Substitutions in a minibinder designed against ComFB

The target was competence protein ComFB from an Acidobacteriota bacterium, possibly a single domain of it.

Target sequence: MSDASTDRVPDGNAQTSPAAQGEMRRVLGHSLDRIRNAVEVLACRMLEQKLEKCPEIDKSRESIEDMYCLALNRVPSLYYHSTTSFAMRLEEQGPPSDILEALDKAIDYAILKVGQNPPSRYRD

Starting binder sequence: MKKYEEEIVVLVPILPDDEFTEEDFKRVDKVVQKLSEKSKGKKGWRYRAELVEDDGELYLSISRYREVEVDEN

All structures and effects on binding described here were inferred by computational prediction, and none was measured.

Round 1 applied I8W+K30R to the starting binder. I8, in the first strand, lay against target L42, while K30, in the first helix, had no steady partner. Predicted binding was improved, and the variant became the parent. W8 rested against target R45 and Q49, and R30 formed a salt bridge with target E91. A broad indole ring can cover long polar side chains, and arginine pairs readily with a carboxylate, so either substitution may have helped.

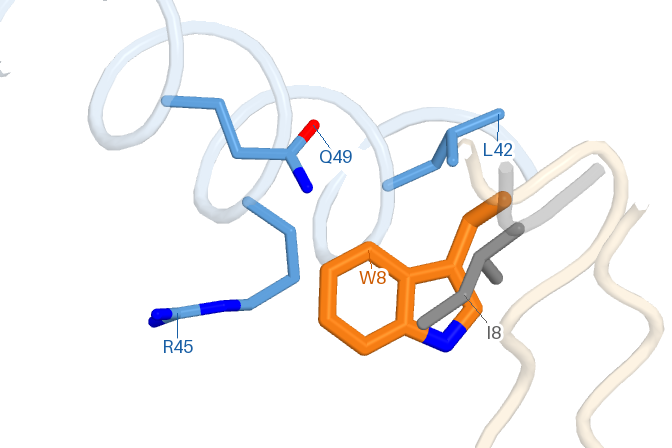
I8W with target L42, R45 and Q49, showing the old side chain in gray, the new one in orange and target residues in blue. These views use one predicted model apiece and draw its polar contacts as dashes; the text follows the consensus of the predictions, so the two can differ.

Round 2 tested V12A+R27D. Strand residue V12 sat among target A38, Y80 and F86, and helix residue R27 touched target A87 and M88 and paired with E91. The substitutions were predicted to weaken binding greatly, and the parent was kept. No reliable complex emerged. Alanine probably left a hydrophobic site underfilled, while aspartate would have brought like charge toward E91.

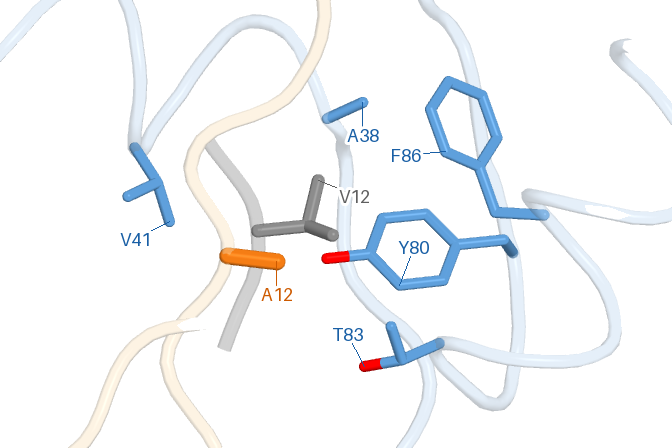
V12A with target A38, V41, Y80, T83 and F86.

Round 3 combined V9A+E19D. In the strand, V9 contacted target L100, and in the following loop the backbone of E19 hydrogen-bonded to target T84. Predicted binding was sharply reduced, so neither was retained. The binder could not be placed with confidence. Alanine offers less hydrophobic surface and favors strands less than valine, though aspartate may also have altered the loop.

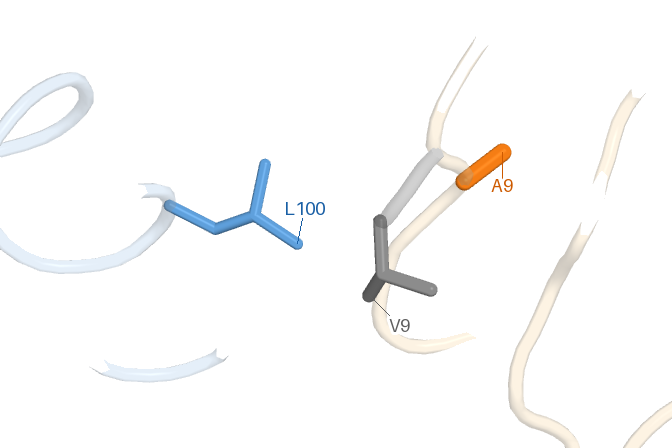
V9A beside target L100.

Round 4 introduced V12L+D18E. V12 contacted target A38, Y80 and F86, while loop residue D18 formed salt bridges with target R34 and R36 and a hydrogen bond with T83. The pair was expected to enhance affinity and was carried forward. L12 additionally reached T83. E18 gave up R34 but kept R36 and bonded to the backbone of T83 as well, plausibly through its greater reach. The binder's contacts from V9 to L100 and from E19 and D24 to T84 disappeared despite the gain.

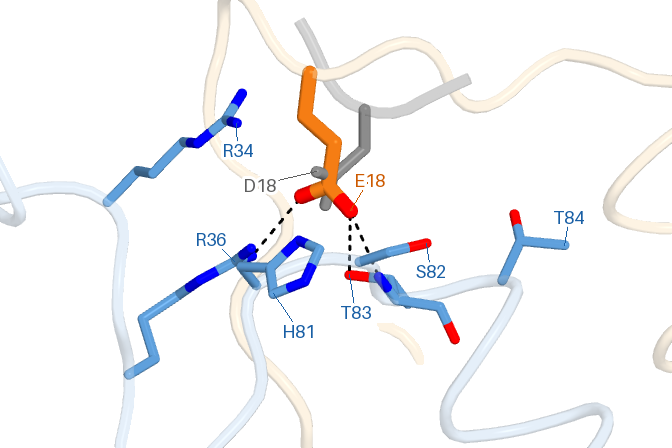
D18E with target R34, R36, H81, S82, T83 and T84.

Round 5 made V28Y+L60N. Helix residue V28 faced target A87, and L60, in the third strand, touched target T83. A large reduction in affinity was expected, and the parent stood. No dependable binding mode was found. Tyrosine may have been too bulky opposite A87, or polar asparagine may have disturbed the packing around T83.

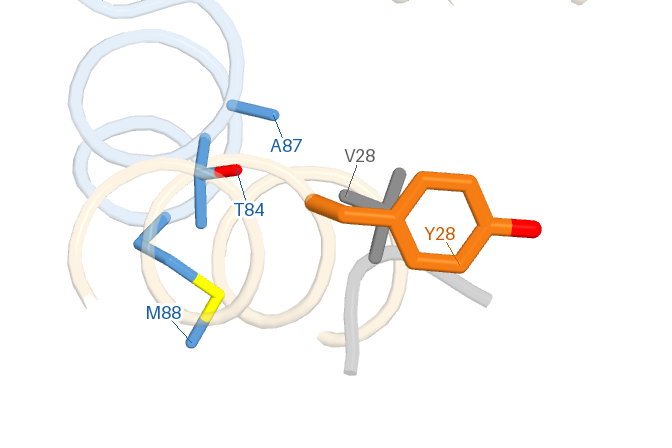
V28Y, laid onto the parent's pose, with target T84, A87 and M88.

Round 6 paired V9L+L12V. V9 now touched target P95, and L12 lay against target A38, Y80, T83 and F86. This combination was predicted to strengthen binding and became the parent. L9 spanned P95 and L100, while the restored V12 lost only T83. Elsewhere, binder E6 gained a backbone hydrogen bond to target Q49, and binder V10 reached target L90. The longer leucine may have seated the strand better, and position 12 apparently did not need the extra bulk.

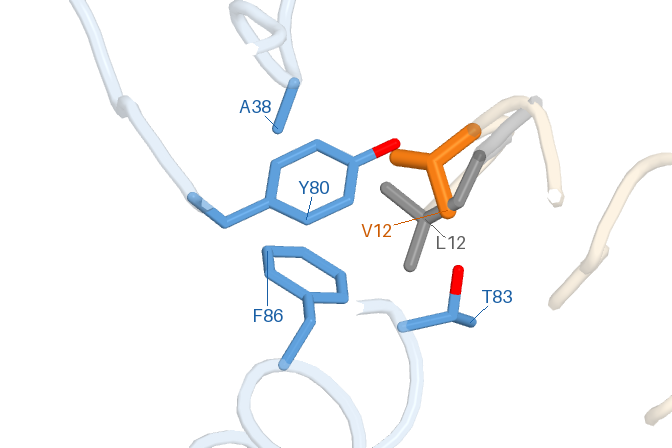
L12V with target A38, Y80, T83 and F86.

Round 7 examined E18D+R30K. E18 paired with target R36 and hydrogen-bonded to T83, including its backbone, while R30 paired with target E91. Predicted binding was reduced, and the parent was retained. Both salt bridges survived, but D18 missed the T83 backbone and binder F20 left target A87. Since both charges were preserved, side-chain length or shape probably mattered.

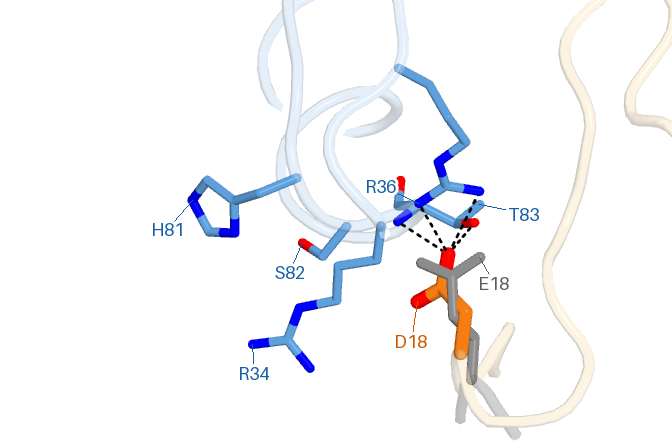
E18D with target R34, R36, H81, S82 and T83.

Round 8 altered the loop with L15N+E18Q. L15 rested against target R34 and R36, and E18 linked R36 and T83. The variant was predicted to weaken binding severely and was discarded. Its position on the target was uncertain. Glutamine matches glutamate in length but cannot form a salt bridge, and asparagine would cover the arginines' aliphatic stems poorly, so either loss could have been responsible.

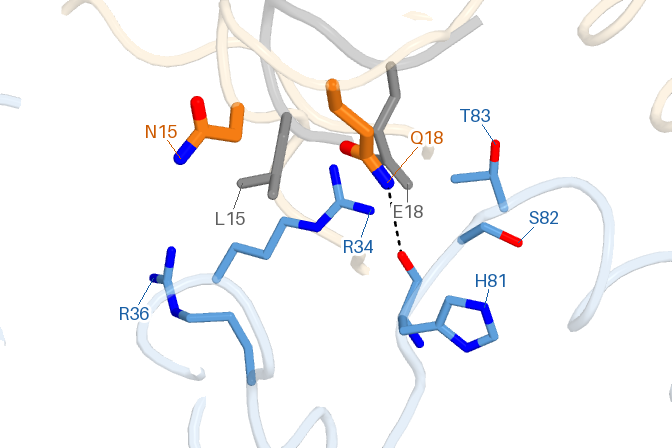
E18Q and L15N with target R34, R36, H81, S82 and T83.

Round 9 tested L9V+E57Q. L9 bridged target P95 and L100, whereas E57, in the third strand, made no steady target contact. These substitutions were expected to reduce affinity and were not kept. V9 touched only L100, and the contacts from binder E6 to Q49 and binder V10 to L90, gained in round 6, were lost. Q57 also had no steady partner, making the shorter side chain at position 9 the likelier cause.

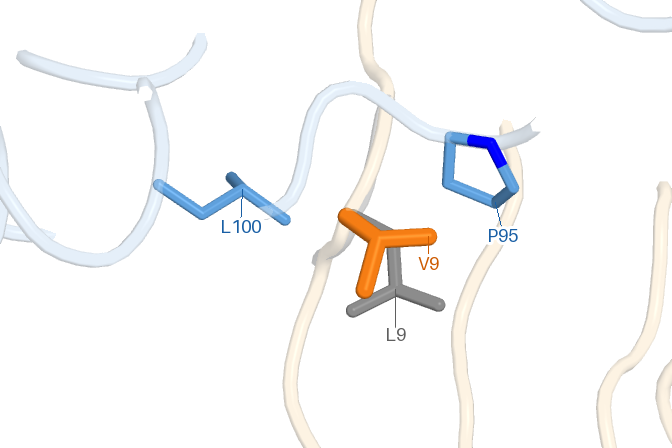
L9V with target P95 and L100.

Round 10 introduced E18K+Y59D. E18 engaged target R36 and T83, and Y59, in the third strand, lay on target V41. Predicted binding was greatly reduced, leaving the parent in place. No trustworthy arrangement of the two chains was obtained. Lysine would have faced the like charge of R36, and aspartate would have replaced an aromatic ring with a charge beside a hydrophobic residue.

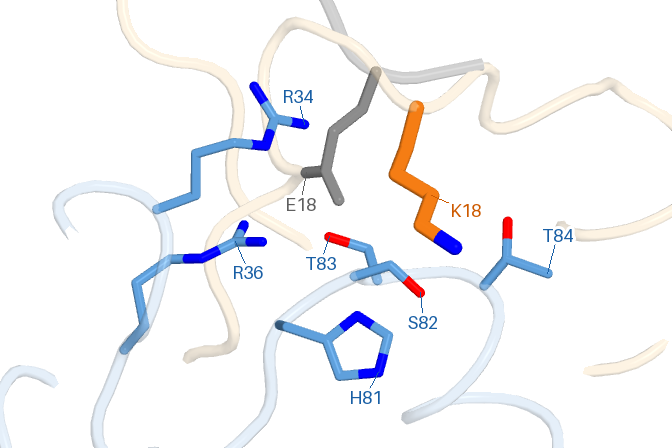
E18K, laid onto the parent's pose, with target R34, R36, H81, S82, T83 and T84.

Round 11 combined W8V+R30K. W8 covered target R45 and Q49, and R30 formed a salt bridge with target E91. The pair was predicted to weaken binding and was dropped. V8 touched L42 and R45 but not Q49, binder E6 lost its bond to Q49, and K30 had no steady partner. This agreed with round 1 in favoring the larger residues, again without separating their contributions.

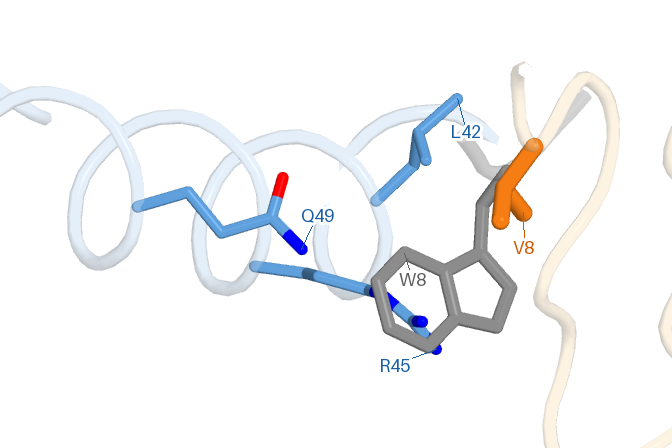
W8V with target L42, R45 and Q49.

Round 12 changed the first strand with L9F+P13K. L9 contacted target P95 and L100, while P13 touched target R36 and made backbone hydrogen bonds to R36 and Y80. Affinity was expected to be reduced, so the parent was kept. F9 retained both partners, and K13 kept the backbone bonds but no longer packed against R36. Losing proline's rigidity or adding positive charge near R36 may explain the result, although phenylalanine could also have fitted less well.

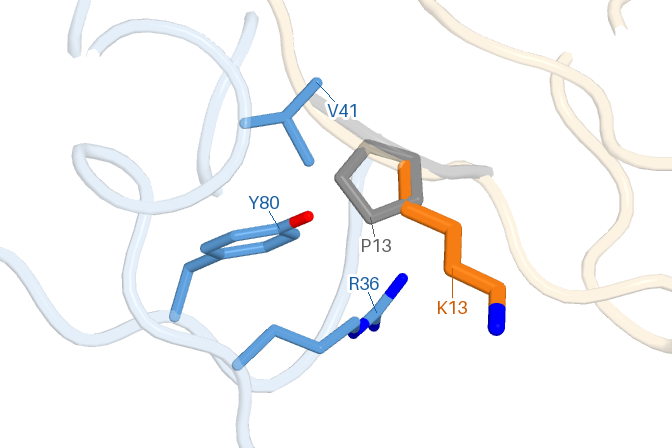
P13K with target R36, V41 and Y80.

Round 13 replaced two acids with amides through D17Q+D24N. Loop residue D17 paired with target R34, and helix residue D24 touched and hydrogen-bonded to target T84. Binding was predicted to weaken markedly, and the variant was set aside. The complex was not confidently modelled. Glutamine could not preserve the salt bridge, and asparagine may have been a poorer hydrogen-bond acceptor for T84.

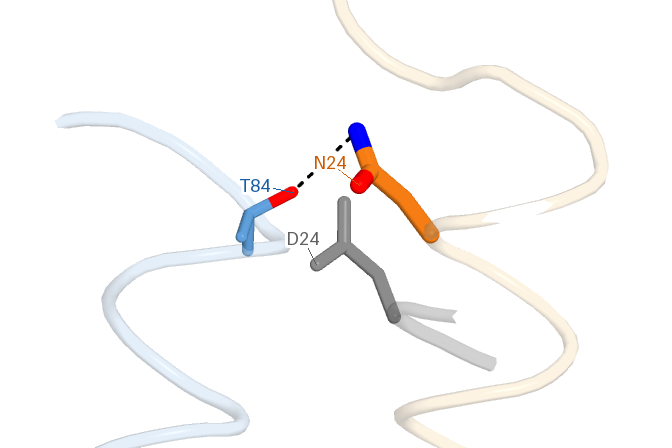
D24N beside target T84.

Round 14 made L9M+E18D. L9 lay across target P95 and L100, and E18 bonded to target R36 and T83. Predicted binding was reduced, and neither substitution was adopted. M9 touched only P95. D18 kept R36 but lost the hydrogen bonds to T83, and binder D17 no longer paired with target R34. As in round 7, aspartate appeared too short to anchor the loop fully, though flexible methionine may have contributed.

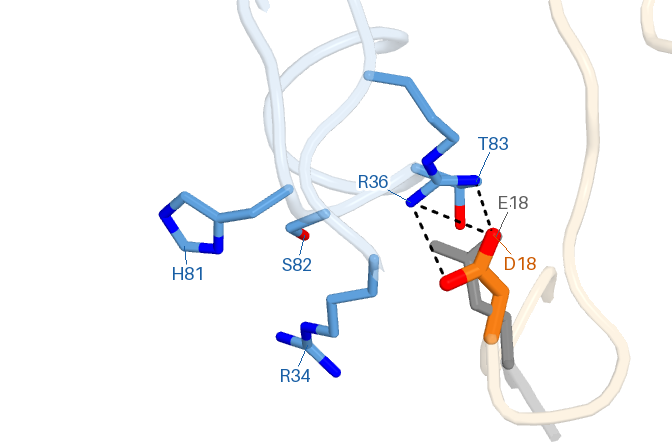
E18D shown with target residues R34, R36, H81, S82 and T83.

Round 15 tested L9I+D24E. L9 contacted target P95 and L100, and D24 hydrogen-bonded to target T84. The combination was expected to reduce affinity, and the parent remained. I9 kept both contacts, whereas E24 touched T84 without the hydrogen bond, and binder V31 lost target P95. The longer acid may have shifted the helix, but an effect of isoleucine's different branching could not be excluded.

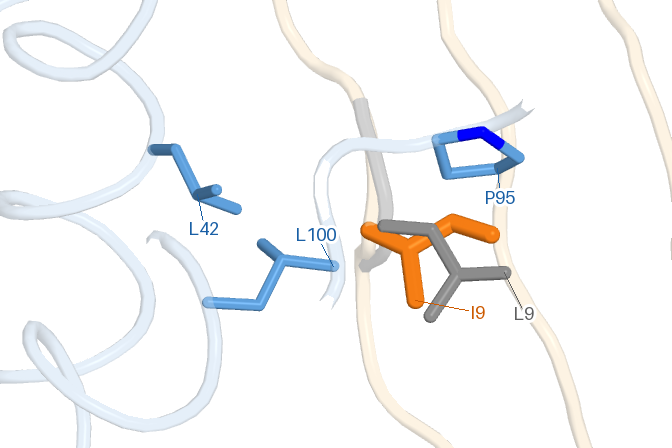
L9I with target L42, P95 and L100.

Round 16 placed aromatic residues in the helix with D24Y+L35F. D24 bonded to target T84, and L35 rested on target P95. Predicted binding was strongly reduced, and the variant was rejected. No convincing docked structure resulted. Either ring could have crowded the helix against the target, and tyrosine also removed the carboxylate that bonded to T84.

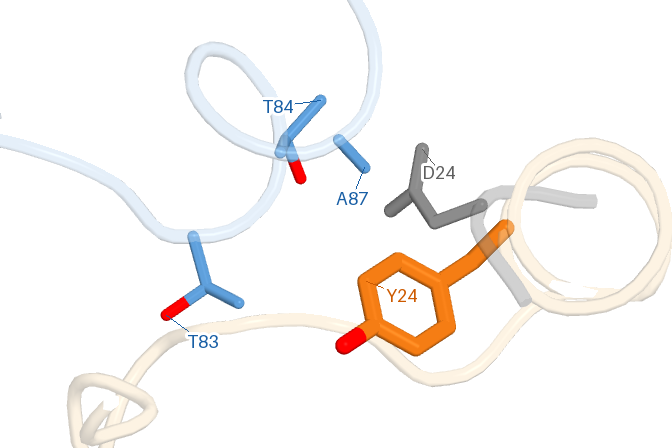
D24Y, laid onto the parent's pose, with target T83, T84 and A87.

Round 17 introduced L15F+E57P. L15 lay against target R34 and R36, while E57 had no steady target partner. The pair was predicted to weaken binding greatly and was not retained. F15 kept both arginine contacts, but binder P13 lost its packing against R36 and its backbone bond to Y80. These modest changes did not fully explain so large an effect; proline may have distorted the binder's third strand.

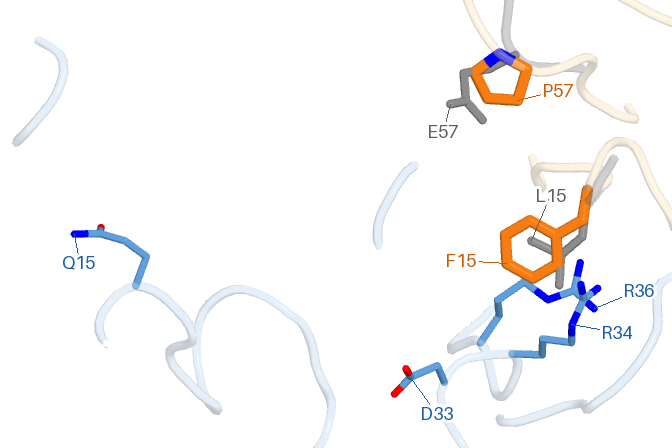
L15F and E57P with target Q15, D33, R34 and R36.

The best design was the parent from round 6, carrying I8W+V9L+D18E+K30R. Its interface was confidently modelled, and its predicted binding was greatly improved over that of the starting binder.

Final binder sequence: MKKYEEEWLVLVPILPDEEFTEEDFKRVDRVVQKLSEKSKGKKGWRYRAELVEDDGELYLSISRYREVEVDEN

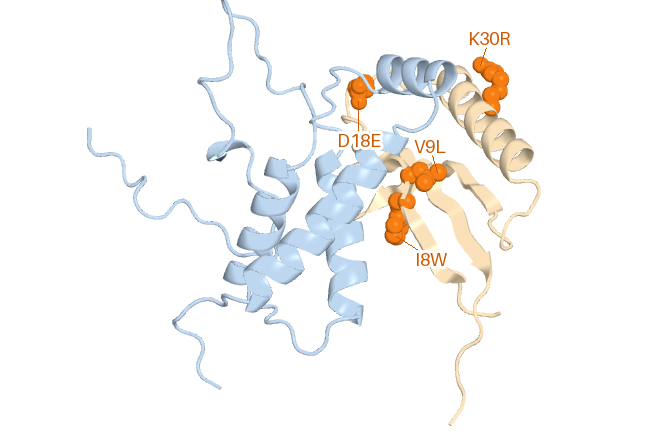
The final complex, with the target in pale blue, the binder in pale orange and side chains that differ from the start as orange spheres.

Although substitutions were only tested in pairs, the predictions favored a consistent pattern. The binder's first strand supplied mostly hydrophobic contacts: a large aromatic at position 8 over target R45 and Q49, leucine at 9 across P95 and L100, valine or leucine at 12 among A38, Y80 and F86, and proline at 13 beside R36. In the loop, leucine at 15 and an acid at 17 suited the target's R34 and R36 region, with glutamate at 18 linking R36 to T83. Along the helix, the predictions favored aspartate at 24 for target T84 and arginines at 27 and 30 for E91, while binder Y59 and L60 covered target V41 and T83. Disfavored variants were those with alanine at 9 or 12, neutralized or reversed interface charges, altered acid length at 18 or 24, aromatic bulk at 24, 28 or 35, polar residues at 15, 59 or 60, or proline in the third strand.